User: How does an antibody grip a site where acidic loops run between exposed hydrophobic side chains? The target is the TRAM domain of the ribosomal protein uS12 methylthiotransferase RimO from Aliarcobacter butzleri.

Target sequence: ESEVGKTFEVYIDGESEEHEYLLSARKTIWAPSIDGEIYINDNELSEGEQIKFGQIYTVKITELVGDKLLATVIK

Starting antibody Fv: VH: EVQLVESGGGLVQPGGSLRLSCAASGFTYSKLLMHWVRQAPGKGLEWVAYIRSGGSTTYYADSVKGRFTISADTSKNTAYLQMNSLRAEDTAVYYCARGLASNQYGYFAYWGQGTLVTVSS VL: DIQMTQSPSSLSASVGDRVTITCRASQSIDDDLAWYQQKPGKAPKLLIYSASYLRSGVPSRFSGSRSGTDFTLTISSLQPEDFATYYCQQYDKYPLTFGQGTKVEIK

Reply: It has to cover nonpolar surface while finding partners for the polar groups it buries. All structures and outcomes here are computed from models, with nothing measured. Numbering is sequential along each chain; binder residues carry VH or VL, and the rest are the target's.

Initially, VH CDR-H1 lies against Y21 and a hydrophobic patch including L22, V65 and L70. CDR-H3 reaches across L23, the N41–N43 loop and I51, while VL meets E15, E20, Q50, K52 and F53.

User: What happens with VH T57Y in CDR-H2 and VL Y94W in CDR-L3?

Reply: Computed binding stays about level. VH position 57 makes no lasting contact with either side chain, and VL W94 rests against E47 as the tyrosine does, so the larger rings seem to add little. The starting design stays.

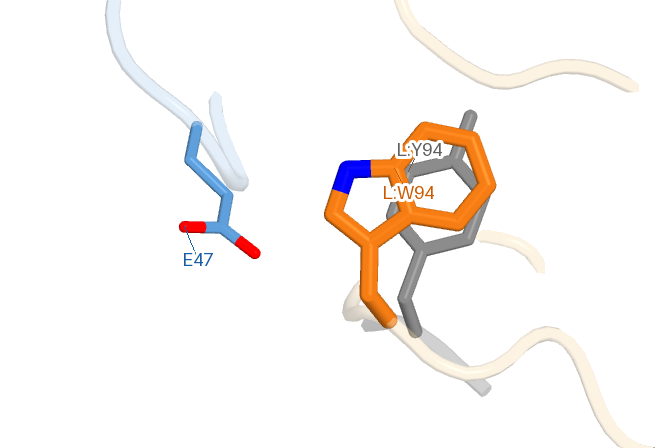
VL Y94W near E47, with the old side chain gray, the new one orange and target residues blue. The close-ups each come from a single predicted structure, whose polar contacts are dashed; only those that persist from model to model count as bonds in the text.

User: And VH T57Y with VH L33D in CDR-H1?

Reply: This variant is a better predicted binder and becomes the best design so far. Neither original residue holds a steady contact. Now VH D33 hydrogen-bonds to Y21, a natural pairing of carboxylate and phenol, and VH Y57 lies against E47. Y21 also trades its bonds to the CDR-H1 backbone for one to VH R98. Since VH T57Y brings no gain in the previous pairing, the aspartate may matter, but it is not tested alone.

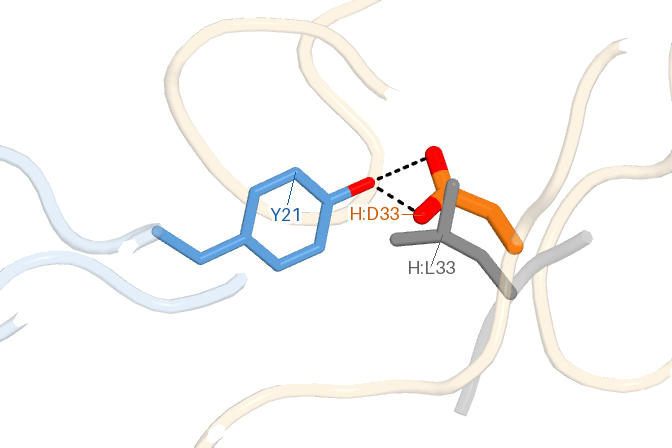
VH L33D beside target Y21.

User: What about VH Y29F, S30G and D33E, all in CDR-H1?

Reply: Computed binding goes down sharply. VH F29 keeps the hydrophobic patch but loses the tyrosine's contacts with H19 and K68. VH G30 gives up the serine's contact with Y21, and the longer VH E33 no longer bonds to it. Any of these losses could contribute.

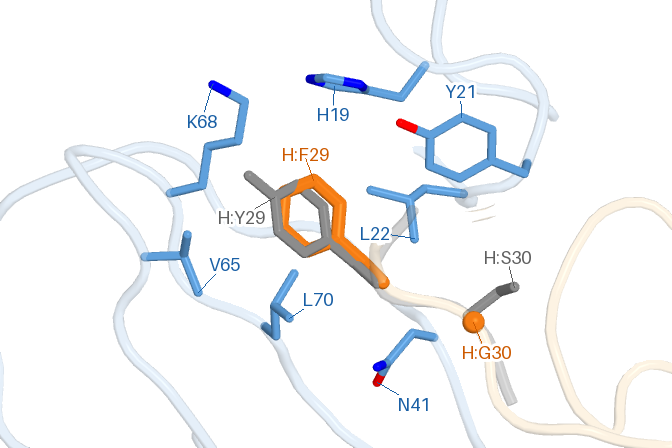
VH Y29F and S30G with target H19, Y21, L22, V65, K68 and L70.

User: In CDR-H3, how do VH N103V and Q104L fare?

Reply: They are expected to reduce affinity. VH V103 keeps the backbone bond to N43 but cannot replace asparagine's hydrogen bond to D42. VH L104 touches L23 and I51 but loses glutamine's bond to the I51 backbone. The added nonpolar contact apparently fails to repay the lost polar pairing.

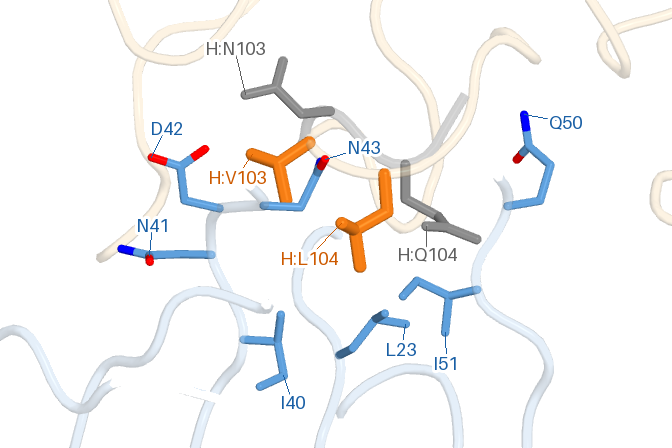
VH N103V and Q104L with target L23, N41, D42, N43 and I51.

User: And VH Q104Y alone?

Reply: It is predicted to destabilize the complex greatly. The local contacts don't explain this, since tyrosine keeps the bond to the I51 backbone and adds contact with F53. Farther off, Y21 loses its bonds to VH D33 and R98, so the ring may shift how the antibody sits.

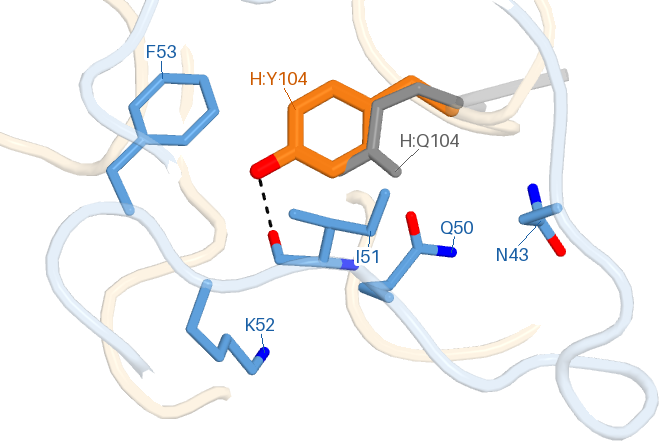
VH Q104Y with target Q50, I51 and F53.

User: What do VH L100Y and A101N do, earlier in that loop?

Reply: They make a much poorer predicted binder. VH Y100 bonds to E15 and touches Y21 but leaves F53, which the leucine covers. VH N101 bonds to the N41 backbone, abandoning alanine's contacts with L22 and L23. VH R52 also loses its salt bridge to D42. The new hydrogen bonds may be a poor exchange for hydrophobic packing.

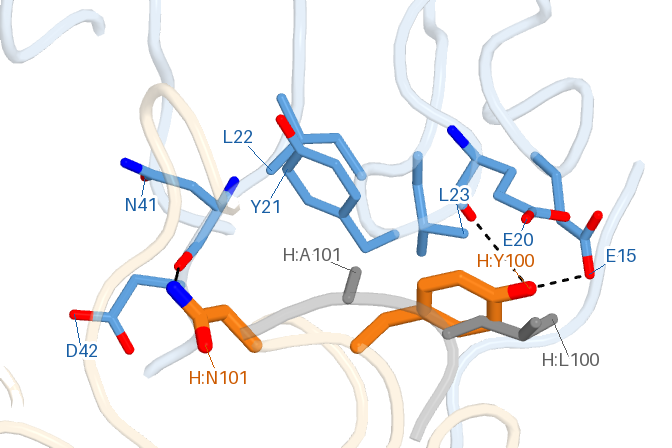
VH L100Y and A101N with target E15, Y21, L22, L23 and N41, the old binder overlaid on the new pose.

User: What about VL D30E, R55K and D92E, across the light-chain CDRs?

Reply: Predicted affinity hardly moves, and they are not kept. Every charge is conserved, and VL K55 preserves the salt bridge that arginine makes with E15 in the best design so far. VL position 30 loses only a glancing contact with K52, while VL E92 gains a backbone bond to Q50.

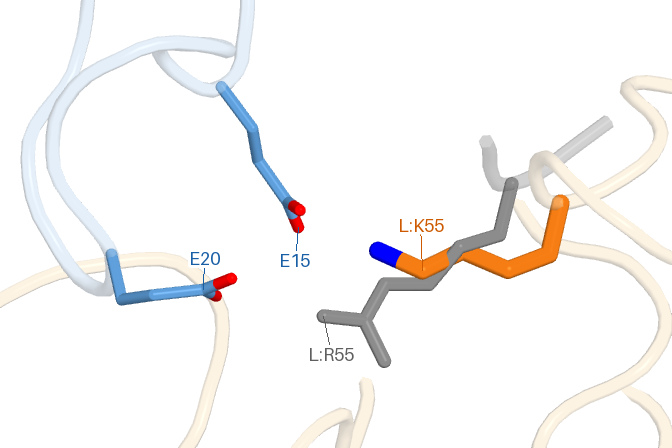
VL R55K near target E15 and E20.

User: And VH F27I in CDR-H1 with VL R55Y?

Reply: The pair is predicted to diminish binding. VH I27 still contacts Y21, as phenylalanine does, but neutral VL Y55 only brushes E15, and VH Y110 loses hydrogen bonds to E20 and Y21. Given the lysine result, losing the salt bridge is a plausible cause, though not an isolated one.

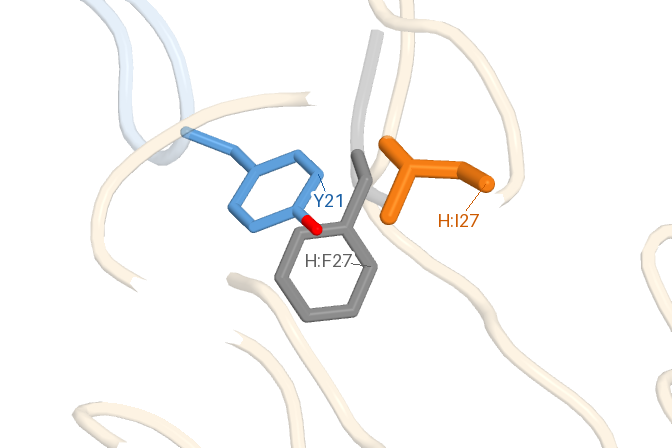
VH F27I beside target Y21.

User: How does the variant with VH Y29Q, G99V and L100V do?

Reply: Computed binding falls steeply, and the model finds no reliable pose, so the new contacts are unknown. The mutations remove a ring from the V65 and L70 patch, enlarge a CDR-H3 glycine near Y21, and shorten the leucine that reaches E15 and F53. Any might disturb the fit.

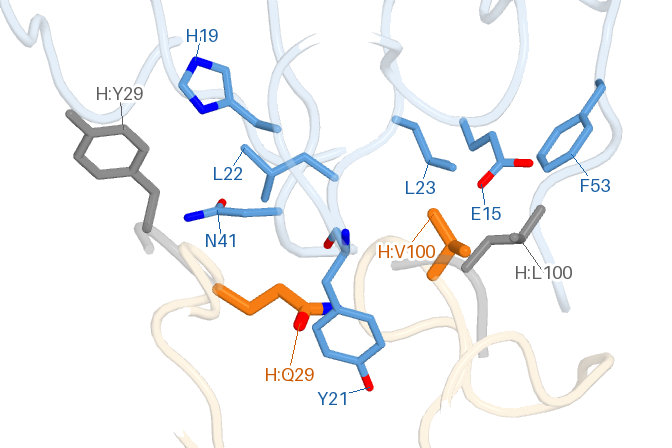
VH Y29Q and L100V with target E15, H19, L22 and F53, the variant overlaid on the earlier pose.

User: What comes of VH D33V, G99Y and A101F?

Reply: The result is a poorer predicted binder. VH V33 cannot keep aspartate's bond to Y21, and VH Y99 finds no steady partner where glycine grazes Y21. VH F101 touches L22 and L23 just as alanine does, so the added bulk appears to buy little.

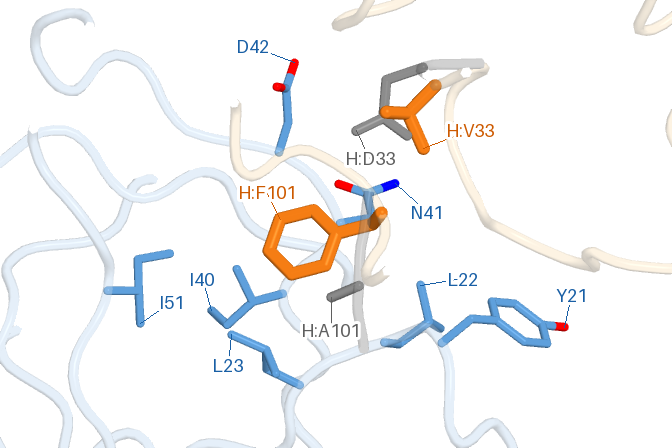
VH A101F and D33V with target Y21, L22 and L23.

User: And VH A101S by itself?

Reply: It is expected to leave affinity about the same, and alanine stays. Serine keeps the contacts with L22 and L23, suggesting that this spot tolerates a small hydroxyl without rewarding it.

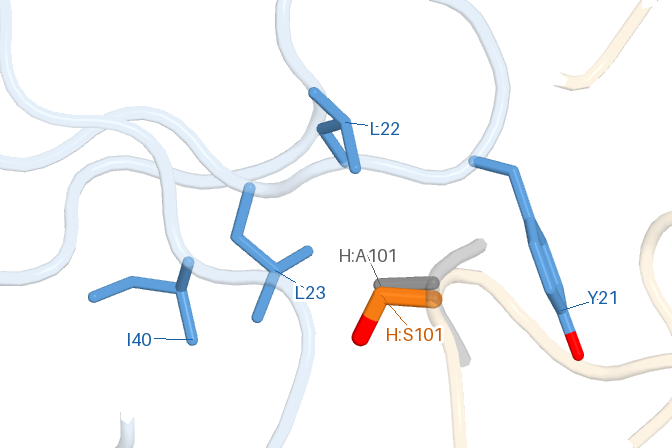
VH A101S with target Y21, L22, L23 and I40.

User: What does VL D30W do in CDR-L1?

Reply: Computed binding is essentially unchanged, so it is not adopted. Aspartate only skims K52 here, and tryptophan settles on nothing. As with glutamate, this peripheral position seems to matter little in this design.

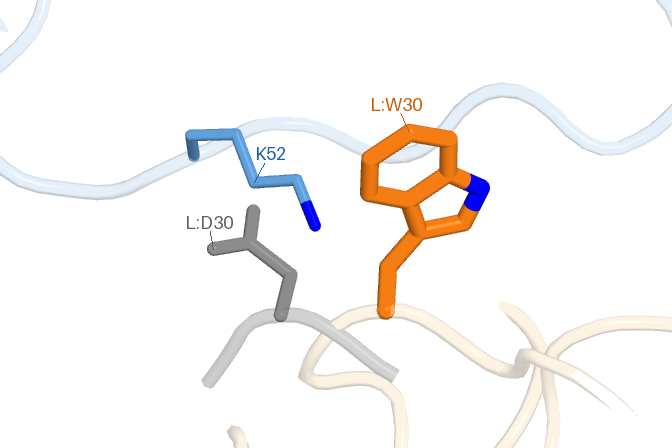
VL D30W near target K52.

User: How about VH S30Y, Y59G and Y107F, one in each heavy-chain CDR?

Reply: Together they are predicted to diminish binding severely. VH position 30 still touches Y21, and VH position 107 swaps a faint contact with F53 for one with Q50. The clearest loss is at VH position 59, where glycine replaces neither tyrosine's packing nor its hydrogen bond with E47, though that needn't be the whole cause.

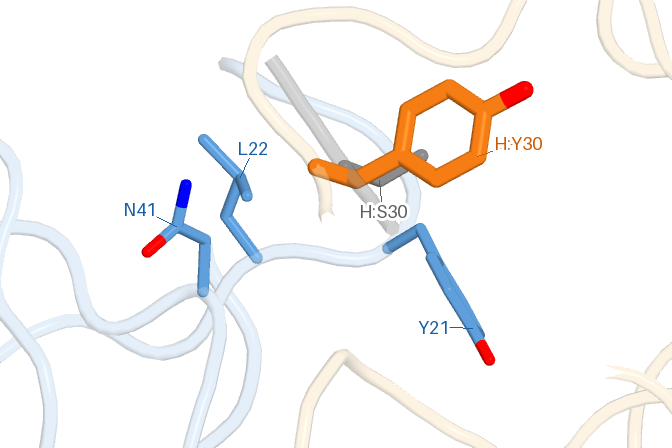
VH S30Y with target Y21, L22 and N41.

User: What about VL Y91D in CDR-L3?

Reply: Computed binding goes up, making this the best design so far. Aspartate keeps the backbone bond to Q50 while giving up the ring's packing there. Elsewhere, VH K31 forms a salt bridge with D42, VH L100 makes a backbone bond with L22, and VH Y107 settles against F53. The benefit may be indirect, with the smaller residue letting CDR-H3 sit differently.

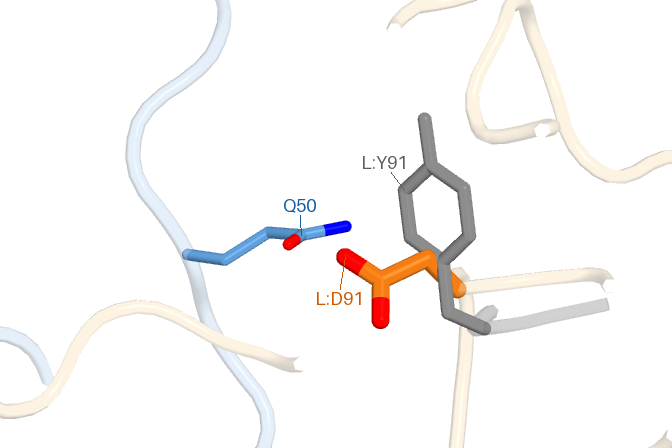
VL Y91D beside target Q50.

User: And adding VH A101I, VH Y107P and VL Y94W?

Reply: That is predicted to stabilize the complex, and all three join the best design so far. Where alanine touches L22 and L23, VH I101 also reaches Y21, I40, N41 and D42, as if its branched side chain fills a hollow. VH P107 gives up the F53 contact, and VL W94 grazes G48 where tyrosine has no steady partner. VH Q104 and Y105 gain bonds to Q50, although VH D33 loses its bond to Y21. The isoleucine is an attractive explanation, but no variant separates it from the others.

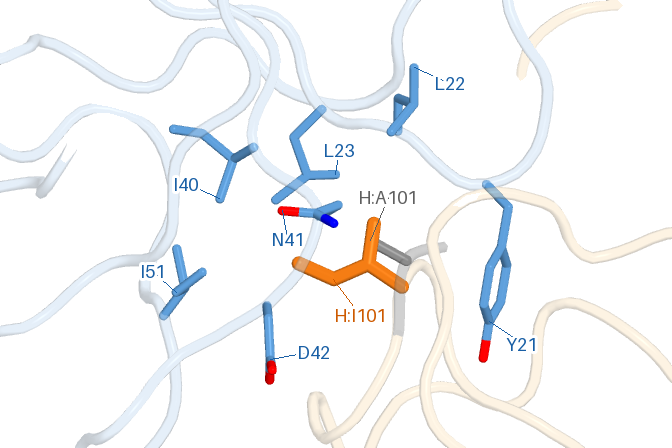
VH A101I with target Y21, L22, L23, I40, N41 and D42.

User: What follows from VH L100K and Y110F in CDR-H3, plus VL D91M?

Reply: They are expected to reduce affinity greatly. VH K100 leaves F53 and bonds to the E20 backbone, forming no salt bridge despite the nearby acids. VH F110 lacks the hydroxyl that bonds to the Y21 backbone, and VH R98 loses its Y21 bond too. VL M91 retains the backbone bond to Q50. An unpaired charge and a loosened hold on Y21 could both be costly.

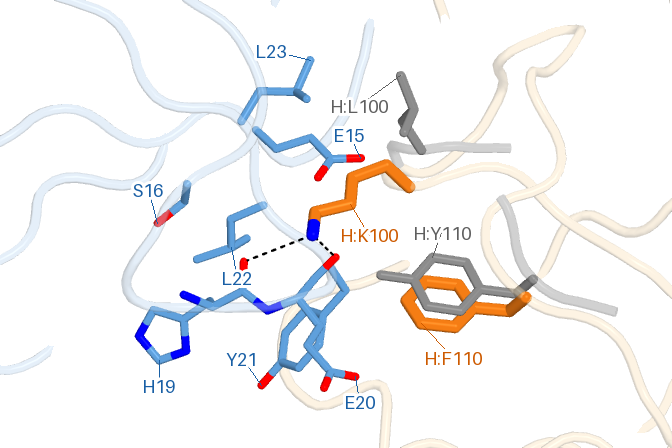
VH L100K and Y110F with target E15, E20, Y21 and L23.

User: And VH G99N and Y105N with VL D30Q?

Reply: This variant is a far poorer predicted binder. VH N105 holds Q50 but loses tyrosine's contacts with G48 and E49. VL Q30 forfeits the salt bridge that aspartate now makes with K52. VH N99, like glycine, only grazes Y21, yet VH I101 loses I40, N41 and D42, hinting at a displaced loop.

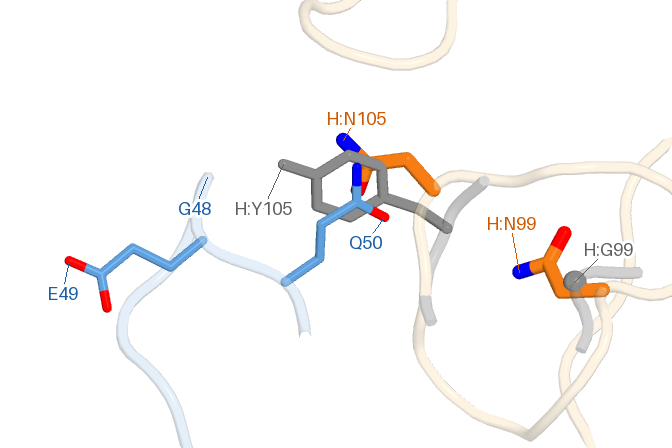
VH Y105N and G99N with target G48, E49 and Q50.

User: What about VH S102T in CDR-H3?

Reply: Predicted binding holds steady, and serine stays. Threonine adds contact with D42 and keeps the bond to Y21, which uses the binder's backbone and so probably depends little on the extra methyl.

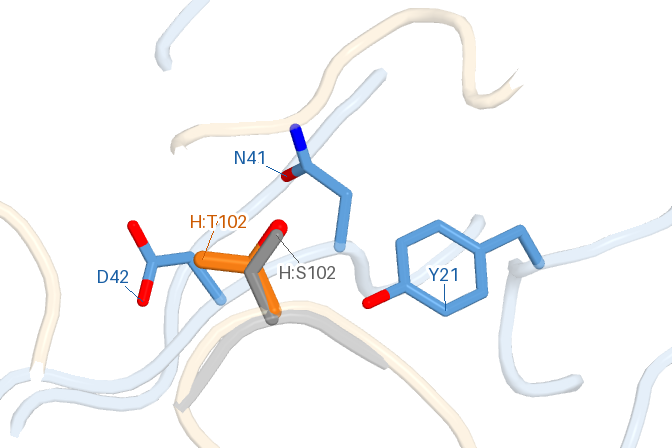
VH S102T with target Y21, N41 and D42.

User: Which design comes out best overall?

Reply: The one carrying VH L33D, T57Y, A101I and Y107P with VL Y91D and Y94W. It is a far better predicted binder than the start, with a confidently modeled interface.

Final sequences: VH: EVQLVESGGGLVQPGGSLRLSCAASGFTYSKLDMHWVRQAPGKGLEWVAYIRSGGSYTYYADSVKGRFTISADTSKNTAYLQMNSLRAEDTAVYYCARGLISNQYGPFAYWGQGTLVTVSS VL: DIQMTQSPSSLSASVGDRVTITCRASQSIDDDLAWYQQKPGKAPKLLIYSASYLRSGVPSRFSGSRSGTDFTLTISSLQPEDFATYYCQQDDKWPLTFGQGTKVEIK

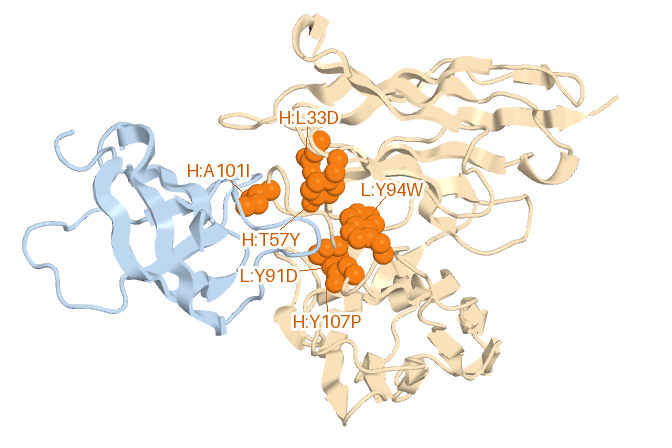
The final complex, with the target pale blue, the binder pale orange and side chains that differ from the start as orange spheres.

User: So what does this target want from a binder?

Reply: The predictions favor hydrophobic side chains of the right shape: VH Y29 on V65 and L70, VH L100 against F53, and VH I101 among Y21, L22, L23 and I40. Around them, they favor hydrogen-bonding groups, with VH R98 and Y110 at Y21, VH N103 at D42, VH Y59 at E47, and VH Q104 and Y105 along G48 to I51.

Charges in the favored design have partners: VH K31 with D42, arginine at VL 55 with E15 (lysine also serves), and light-chain aspartates with K52. At VL 91, aspartate is preferred to tyrosine.

The predictions argue against tyrosine at VH 104 and, less certainly because those mutations come in groups, against enlarging VH G99, replacing VH L100 or stripping polar groups from their partners. Extra bulk that finds no new contact brings no predicted gain.